The target is an orphan protein from Pseudomonadota, or possibly one domain of it.

Target sequence: MNQLLNHLEVWKESKTKIFTCEGYRVNITGEFGDSKKSRYIDIDTDKLVARATLWESGELELEAIDIKSEENAIQKSVVTPALWQLDDELNWWLSEIVIY

The binding site lies mostly on β-strands, where a hydrophobic patch sits among charged and aromatic side chains. The binder is a 93-residue minibinder that meets this surface mainly through its first helix.

Starting binder sequence: PSAAEEAAVKVALRGILTAWQIAKDRGEEVKLSDVEEVEVEPEDEDGLTNIVTVKVRGREEPYVIKERLSSENARQVLKELREKGRKVLDLDN

Here is the predicted structure of the unmutated complex.
Amino acid sequence: MNQLLNHLEVWKESKTKIFTCEGYRVNITGEFGDSKKSRYIDIDTDKLVARATLWESGELELEAIDIKSEENAIQKSVVTPALWQLDDELNWWLSEIVIY
Amino acid sequence: PSAAEEAAVKVALRGILTAWQIAKDRGEEVKLSDVEEVEVEPEDEDGLTNIVTVKVRGREEPYVIKERLSSENARQVLKELREKGRKVLDLDN
Repeated sequence: MNQLLNHLEVWKESKTKIFTCEGYRVNITGEFGDSKKSRYIDIDTDKLVARATLWESGELELEAIDIKSEENAIQKSVVTPALWQLDDELNWWLSEIVIY
Repeated sequence: PSAAEEAAVKVALRGILTAWQIAKDRGEEVKLSDVEEVEVEPEDEDGLTNIVTVKVRGREEPYVIKERLSSENARQVLKELREKGRKVLDLDN
């Protein structure tokens, strides 16, 4: 598995205390796709359905939909070729979810 | 809104997110505003796995996705979806 895709799971595991404390439902997938592989993390809260999708290219889509309004609450597309950049973006995404 | 209604909406919204990922993998563009209809149908008798059909404006074929329900309310969500005729969201209106 690609280094960035592996790191998505490492990041998820590093946030387990936050997920447990907040009571979020969190899931991470195995690899998807034929030629360009991807993985995603889903987070469900009482207000949001959220997803972070990472491709092995380093492309990252950060999303959340407000359950009540059914509108985008978070939508960001970014490229994170390095692990520290991936961490920074995932940390931002999670912080936005937590404070929502 | 009840907890069962929220769980049903979550299944539908997650189906939309999965359809969006499939579209990105194919080089297609799908926005939430382009979604016309989302249908949820149980795949099996226990209702833990659902087939989510996402119809998008301007496309002939819908995205068809398998999604699992949130664990605690699976049976109640299934019952409510069946009573509502399998449509959870109607985004055309």

On the target, Val49, Ile65 and Ile67 form the hydrophobic patch. The site also includes basic Arg25 and Arg51, acidic Asp44, Glu61 and Glu63, and aromatic Tyr40 and Trp55. All structures and binding outcomes here are computed, not measured. Each mutant is made from the running best, which at first is the starting binder.

## Mutant 1: Asn73Glu

Against the target, the Asn73Glu variant is predicted to perform far better than the running best. Asn73, on the binder's second helix, has no consistent contact with the target, whereas glutamate forms a salt bridge with target Arg25. That pairing appears to outweigh both the nearby negative charge of target Asp44 and a lost salt bridge between binder Arg14 and target Asp42. Arg14 also no longer sits near the like charge of target Arg51, which may help. Glu73 is carried forward.

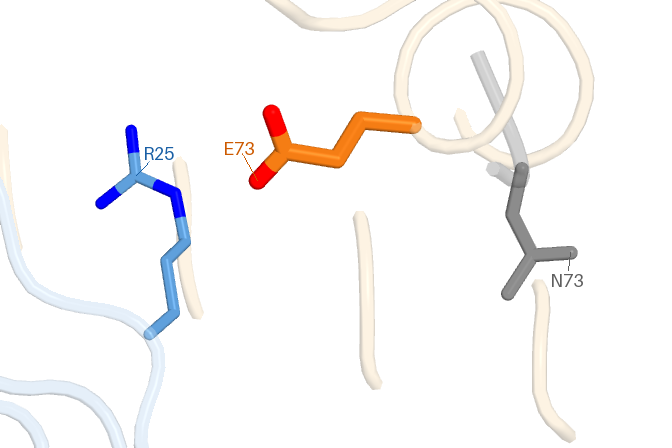
Asn73Glu beside target Arg25, with the old binder laid onto the new pose, the old side chain gray, the new one orange and the target residue blue. Here and below, any dashes link polar atoms that lie close in one sampled model; the text follows the consensus of the predictions, so the two can differ.

## Mutant 2: Leu17Phe+Thr18Ser

Relative to the running best, Leu17Phe+Thr18Ser is predicted to bind better. In the first helix, Leu17 rests against target Arg51, Glu63 and Ile65; phenylalanine keeps these and adds Val49, Ala50 and Ala64. Serine preserves threonine's hydrogen bond to target Arg51, and binder Leu91 gains contact with target Glu70. Because the mutations arrive together, neither can be credited alone. Both are carried forward.

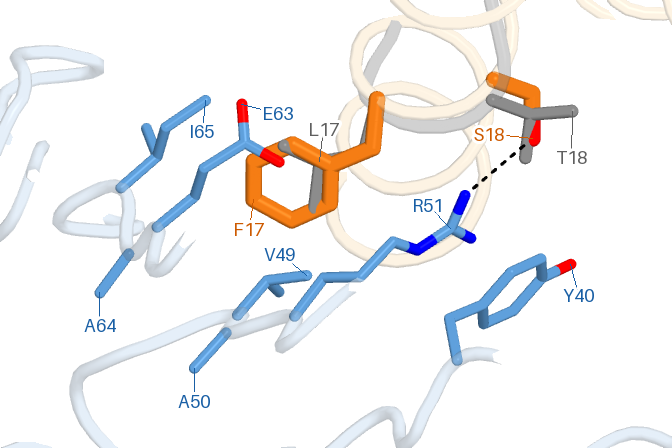
Leu17Phe+Thr18Ser with target Tyr40, Val49, Arg51, Glu63 and Ile65.

## Mutant 3: Lys10Met+Gln21Tyr

The Lys10Met+Gln21Tyr variant is expected to show much weaker binding than the running best. On the first helix, Lys10 lies against target Asp44, Val49 and Ile67, while Gln21 hydrogen-bonds to target Ser38. The mutant cannot be placed reliably on the target, so there are no new contacts to read. Removing a positive charge near Asp44, adding a bulky ring at position 21, or both could be responsible.

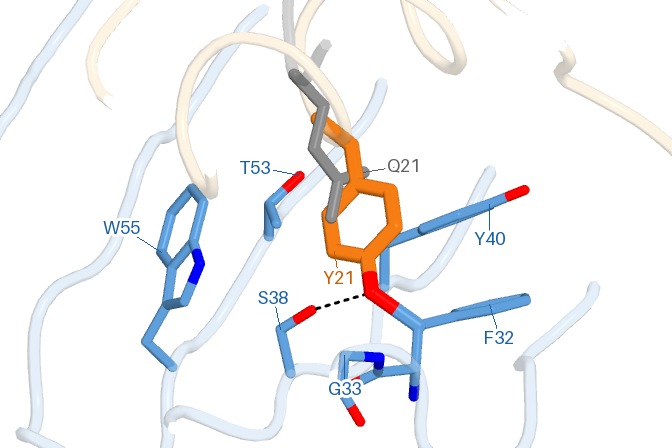
Gln21Tyr with target Ser38, Tyr40, Thr53 and Trp55.

## Mutant 4: Ser18Phe

Under Ser18Phe, the modelled interface becomes weaker. The serine's hydrogen bond to target Arg51 gives way to ring packing against target Tyr40 and Arg51, and binder Phe17 loses touch with target Ala64. The added packing probably fails to repay the loss of a polar partner for the arginine.

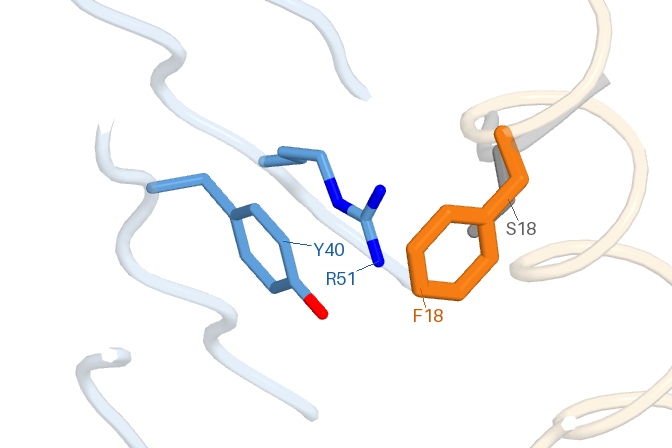
Ser18Phe beside target Tyr40 and Arg51.

## Mutant 5: Lys24Leu+Pro42Val

Predicted binding after Lys24Leu+Pro42Val is worse than that of the running best. Lys24, on the first helix, leans on target Trp55 and forms salt bridges with target Glu59 and Glu61. Leucine retains only the Trp55 contact. Position 42, in the binder's first strand, makes no lasting target contact with either side chain. The lost salt bridges are the likelier cause, although this pair cannot establish that.

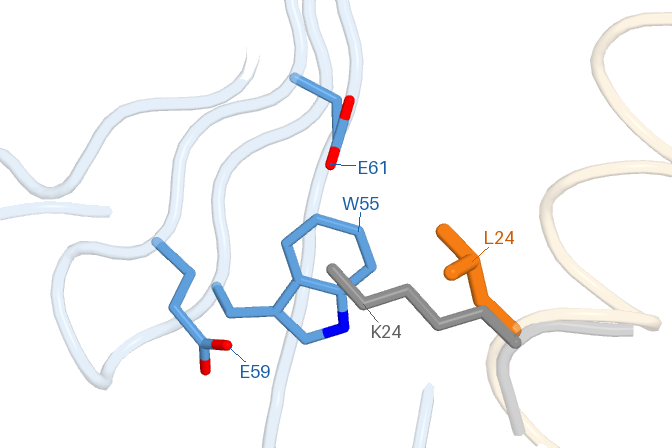
Lys24Leu with target Trp55, Glu59 and Glu61.

## Mutant 6: Phe17Trp

For Phe17Trp, the prediction is that binding falls sharply. Binder Phe17 sits across two target strand segments, Val49 to Arg51 and Glu63 to Ile65. With tryptophan, no dependable bound arrangement emerges. Its double ring may be too large to fit between the helix and these strands.

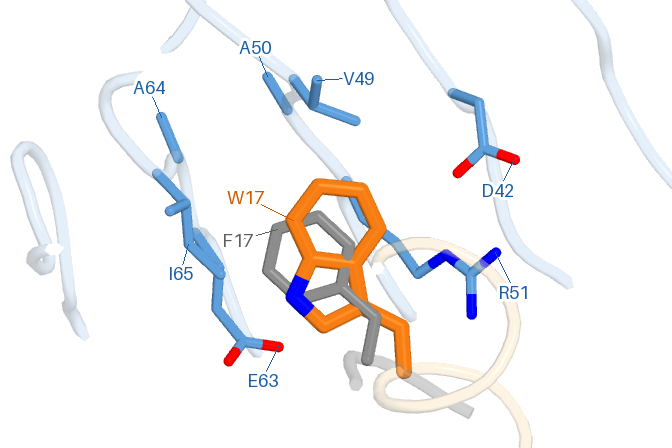
Phe17Trp with target Asp42, Val49, Arg51, Glu63 and Ile65.

## Mutant 7: Phe17Trp+Leu91Tyr

Against the target, Phe17Trp+Leu91Tyr is predicted to perform far worse than the running best. Trp17 still touches target Arg51, Glu63, Ala64 and Ile65, but loses Val49 and Ala50. In a binder loop, Tyr91 hydrogen-bonds to target Glu70, which leucine simply rested against.

Binder Gln21 gains contact with target Tyr40, but binder Leu13 and Leu32 lose target Ile67 and Glu71, respectively. These scattered changes suggest that the binder sits differently, and Tyr91 evidently does not rescue the tryptophan.

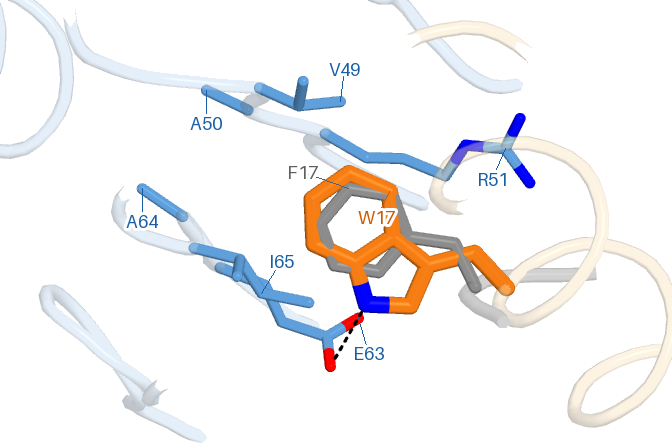
Phe17Trp in the double mutant, with target Val49, Ala50, Arg51, Glu63, Ala64 and Ile65.

## Mutant 8: Lys24Val

Relative to the running best, Lys24Val is expected to bind worse. Valine keeps neither the lysine's contact with target Trp55 nor its salt bridges to target Glu59 and Glu61. A short, uncharged side chain seems poorly suited to a position whose partners call for reach and a positive tip.

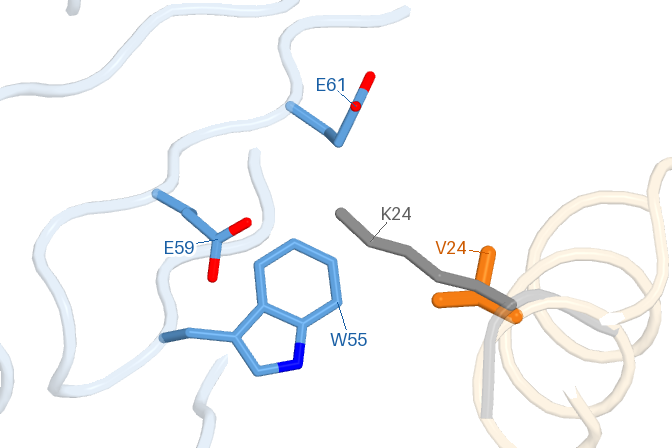
Lys24Val with target Trp55, Glu59 and Glu61.

## Mutant 9: Phe17Met+Ser18Trp

The Phe17Met+Ser18Trp variant is predicted to show far weaker binding than the running best. Methionine keeps much of the phenylalanine's footprint but loses target Glu63 and Ala64. Trp18 trades the hydrogen bond to target Arg51 for packing against target Phe32, Tyr40 and Arg51, and binder Arg14 regains its salt bridge to target Asp42. The trade at position 18 resembles Ser18Phe and may be costly again, but the two mutations' effects cannot be separated.

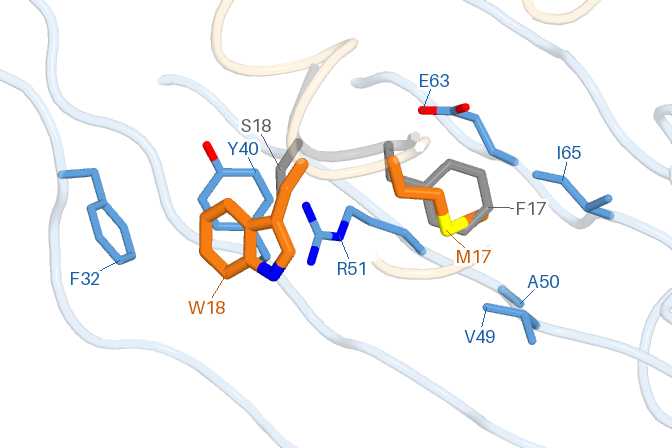
Phe17Met+Ser18Trp with target Phe32, Tyr40, Val49, Arg51, Glu63 and Ile65.

## Mutant 10: Glu6Asp

Under Glu6Asp, the computed interface stays about as strong as before. Glu6, early in the first helix, only grazes target Asp46, and aspartate only grazes target Ile67. Shortening a peripheral side chain while keeping its charge apparently matters little. The running best retains Glu6.

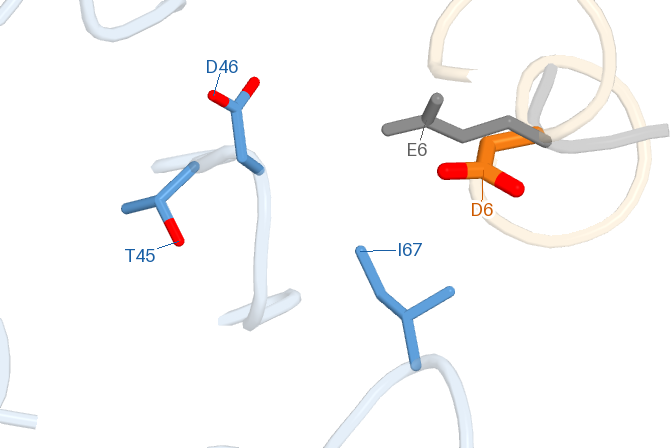
Glu6Asp with target Thr45, Asp46 and Ile67.

## Mutant 11: Leu13Arg

Predicted binding after Leu13Arg is far worse than that of the running best. From the first helix, Leu13 nestles against target Val49, Ile65 and Ile67, whereas the arginine mutant yields no trustworthy complex. Burying a charge against hydrocarbon side chains strips away water without supplying a polar partner, which plausibly explains the drop.

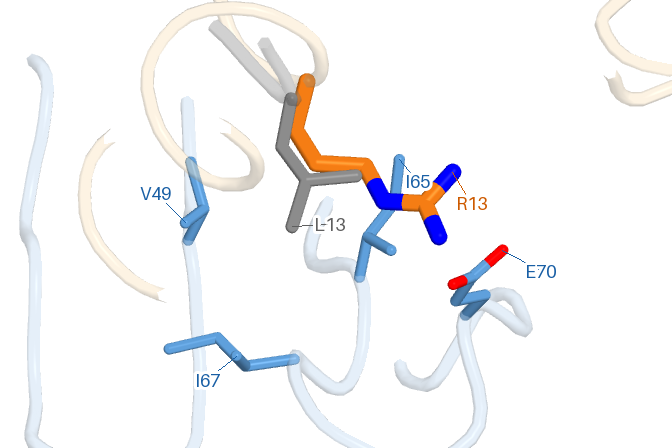
Leu13Arg with target Val49, Ile65, Ile67 and Glu70.

## Mutant 12: Phe17Ala

For Phe17Ala, the predicted call is that binding is sharply down. The phenylalanine covers the target strands around Arg51 and Ile65, and without it the binder's placement becomes uncertain. Alanine's lone methyl group probably leaves a gap in the middle of the interface.

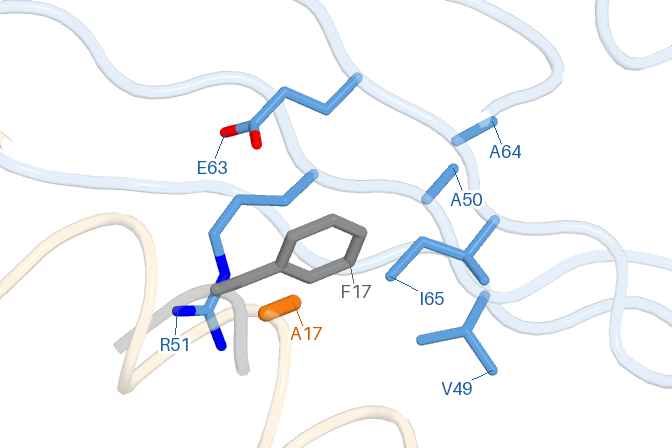
Phe17Ala with target Val49, Ala50, Arg51, Glu63, Ala64 and Ile65.

## Mutant 13: Lys24Leu

Against the target, Lys24Leu alone is predicted to perform far worse than the running best. The salt bridges to target Glu59 and Glu61 disappear, and leucine only brushes target Trp55. Together with Lys24Val, this supports a need for positive charge here. The contacts do not reveal why the loss is milder when Pro42Val is also present.

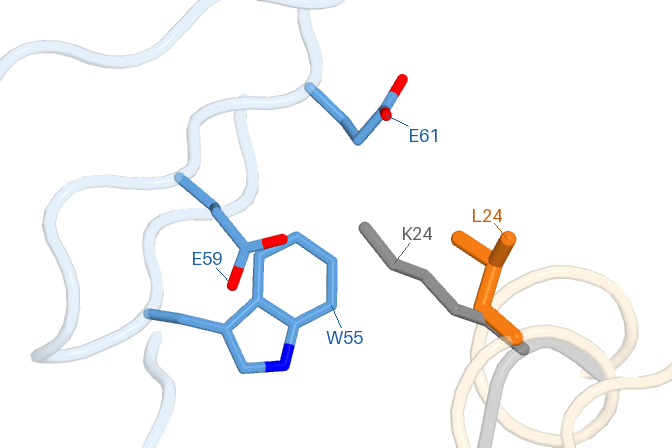
The single mutation Lys24Leu with target Trp55, Glu59 and Glu61.

## Mutant 14: Trp20Met

Relative to the running best, Trp20Met is predicted to bind better. Trp20, on the first helix, presses against target Glu63, which methionine scarcely reaches. Binder Lys24 also loses its salt bridge to target Glu59, though it keeps the one to Glu61. The contacts therefore do not explain the gain; a slimmer, flexible side chain may simply be easier to accommodate. Met20 is carried forward.

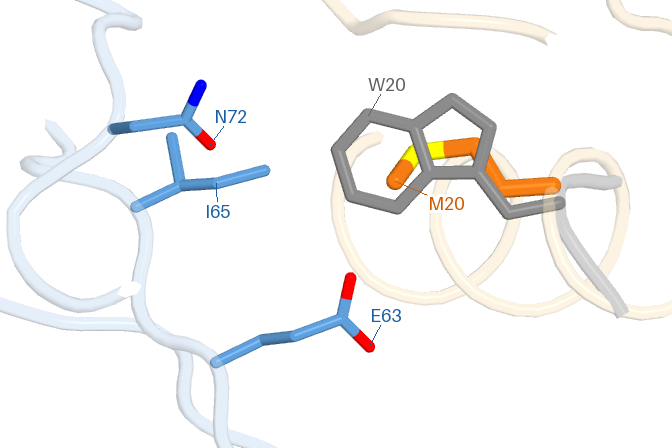
Trp20Met with target Glu63, Ile65 and Asn72.

## Mutant 15: Phe17Leu

The Phe17Leu variant is expected to show binding on par with the running best. Restoring leucine keeps the contacts with target Arg51, Glu63 and Ile65 and gives up Val49, Ala50 and Ala64. The ring's wider footprint thus seems to add little, at least with Met20 present, so the earlier gain from Leu17Phe+Thr18Ser should not be assumed to come from phenylalanine. The running best keeps Phe17.

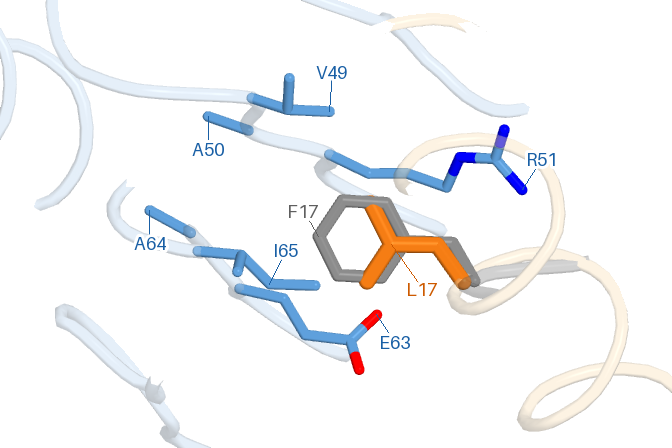
Phe17Leu with target Val49, Ala50, Arg51, Glu63, Ala64 and Ile65.

## Mutant 16: Phe17Tyr

Under Phe17Tyr, the predicted interface becomes weaker. Tyrosine retains most of the phenylalanine's packing and adds hydrogen bonds to the backbone of target Val49, Ala64 and Ile65. New hydrogen bonds need not be a net gain: a hydroxyl must shed water to be buried, and strand backbones usually have partners already. That cost, or the extra length, may tip the balance here.

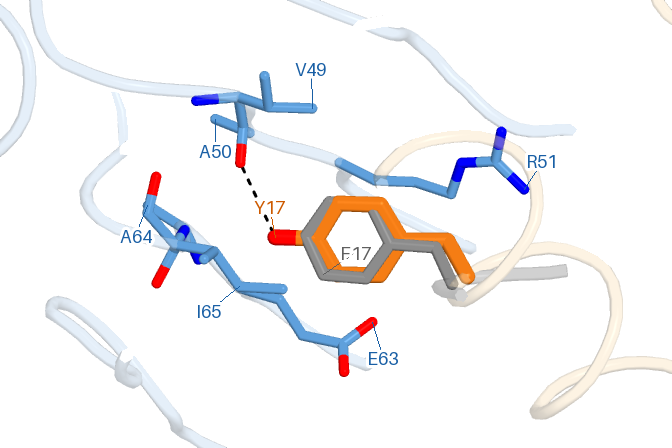
Phe17Tyr with target Val49, Ala50, Arg51, Glu63, Ala64 and Ile65.

## Mutant 17: Gln21Trp

Computed binding after Gln21Trp is far worse than that of the running best. Binder Gln21 now rests against target Trp55, and the mutant finds no convincing position on the target. A large, rigid ring probably crowds this spot, a reading that also fits Lys10Met+Gln21Tyr.

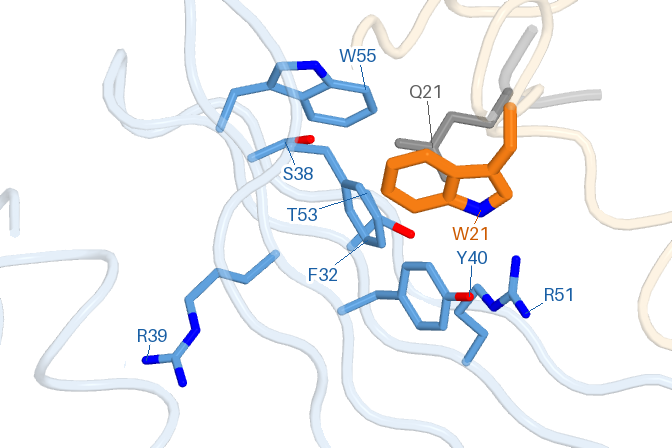
Gln21Trp with target Phe32, Ser38, Tyr40, Arg51, Thr53 and Trp55.

## The overall best design

The best design carries Leu17Phe+Thr18Ser+Trp20Met+Asn73Glu. It is predicted to bind far better than the starting binder, and its interface is modelled with confidence.

Final binder sequence: PSAAEEAAVKVALRGIFSAMQIAKDRGEEVKLSDVEEVEVEPEDEDGLTNIVTVKVRGREEPYVIKERLSSEEARQVLKELREKGRKVLDLDN

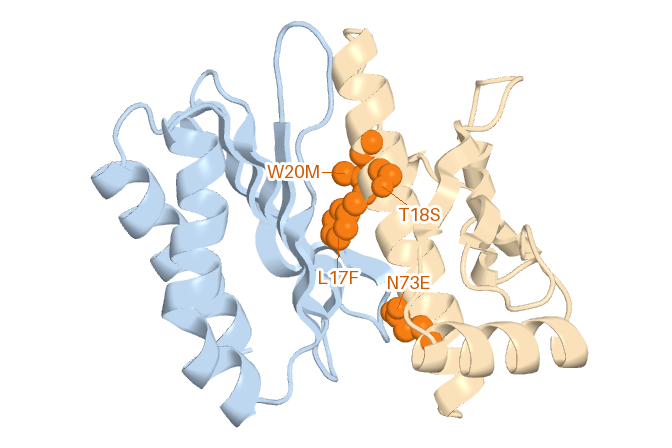
The whole final complex, with the target pale blue, the binder pale orange and the side chains that differ from the start as orange spheres.

## What this target wants from a binder

The predictions favor a helix with a hydrophobic center and well-matched polar flanks. At the center, binder Leu13 covers target Val49, Ile65 and Ile67, while phenylalanine or leucine at position 17 fills the space over target Arg51, Glu63 and Ile65.

On the flanks, they favor glutamate at binder position 73 for target Arg25, and lysine at 24 for target Glu61 and Trp55. Position 18 suits a small hydroxyl side chain that can hydrogen-bond to target Arg51. Methionine is preferred to tryptophan at 20, and glutamine to tryptophan at 21. Binder Lys10, Arg14, Leu32 and Leu91 also touch the target, but none is tested alone.

The predictions argue against arginine at binder position 13; alanine, tyrosine or tryptophan at 17; bulky aromatics at 18 or 21; and short hydrophobic replacements for Lys24. On this surface, they favor matching size and charge over simply adding contacts.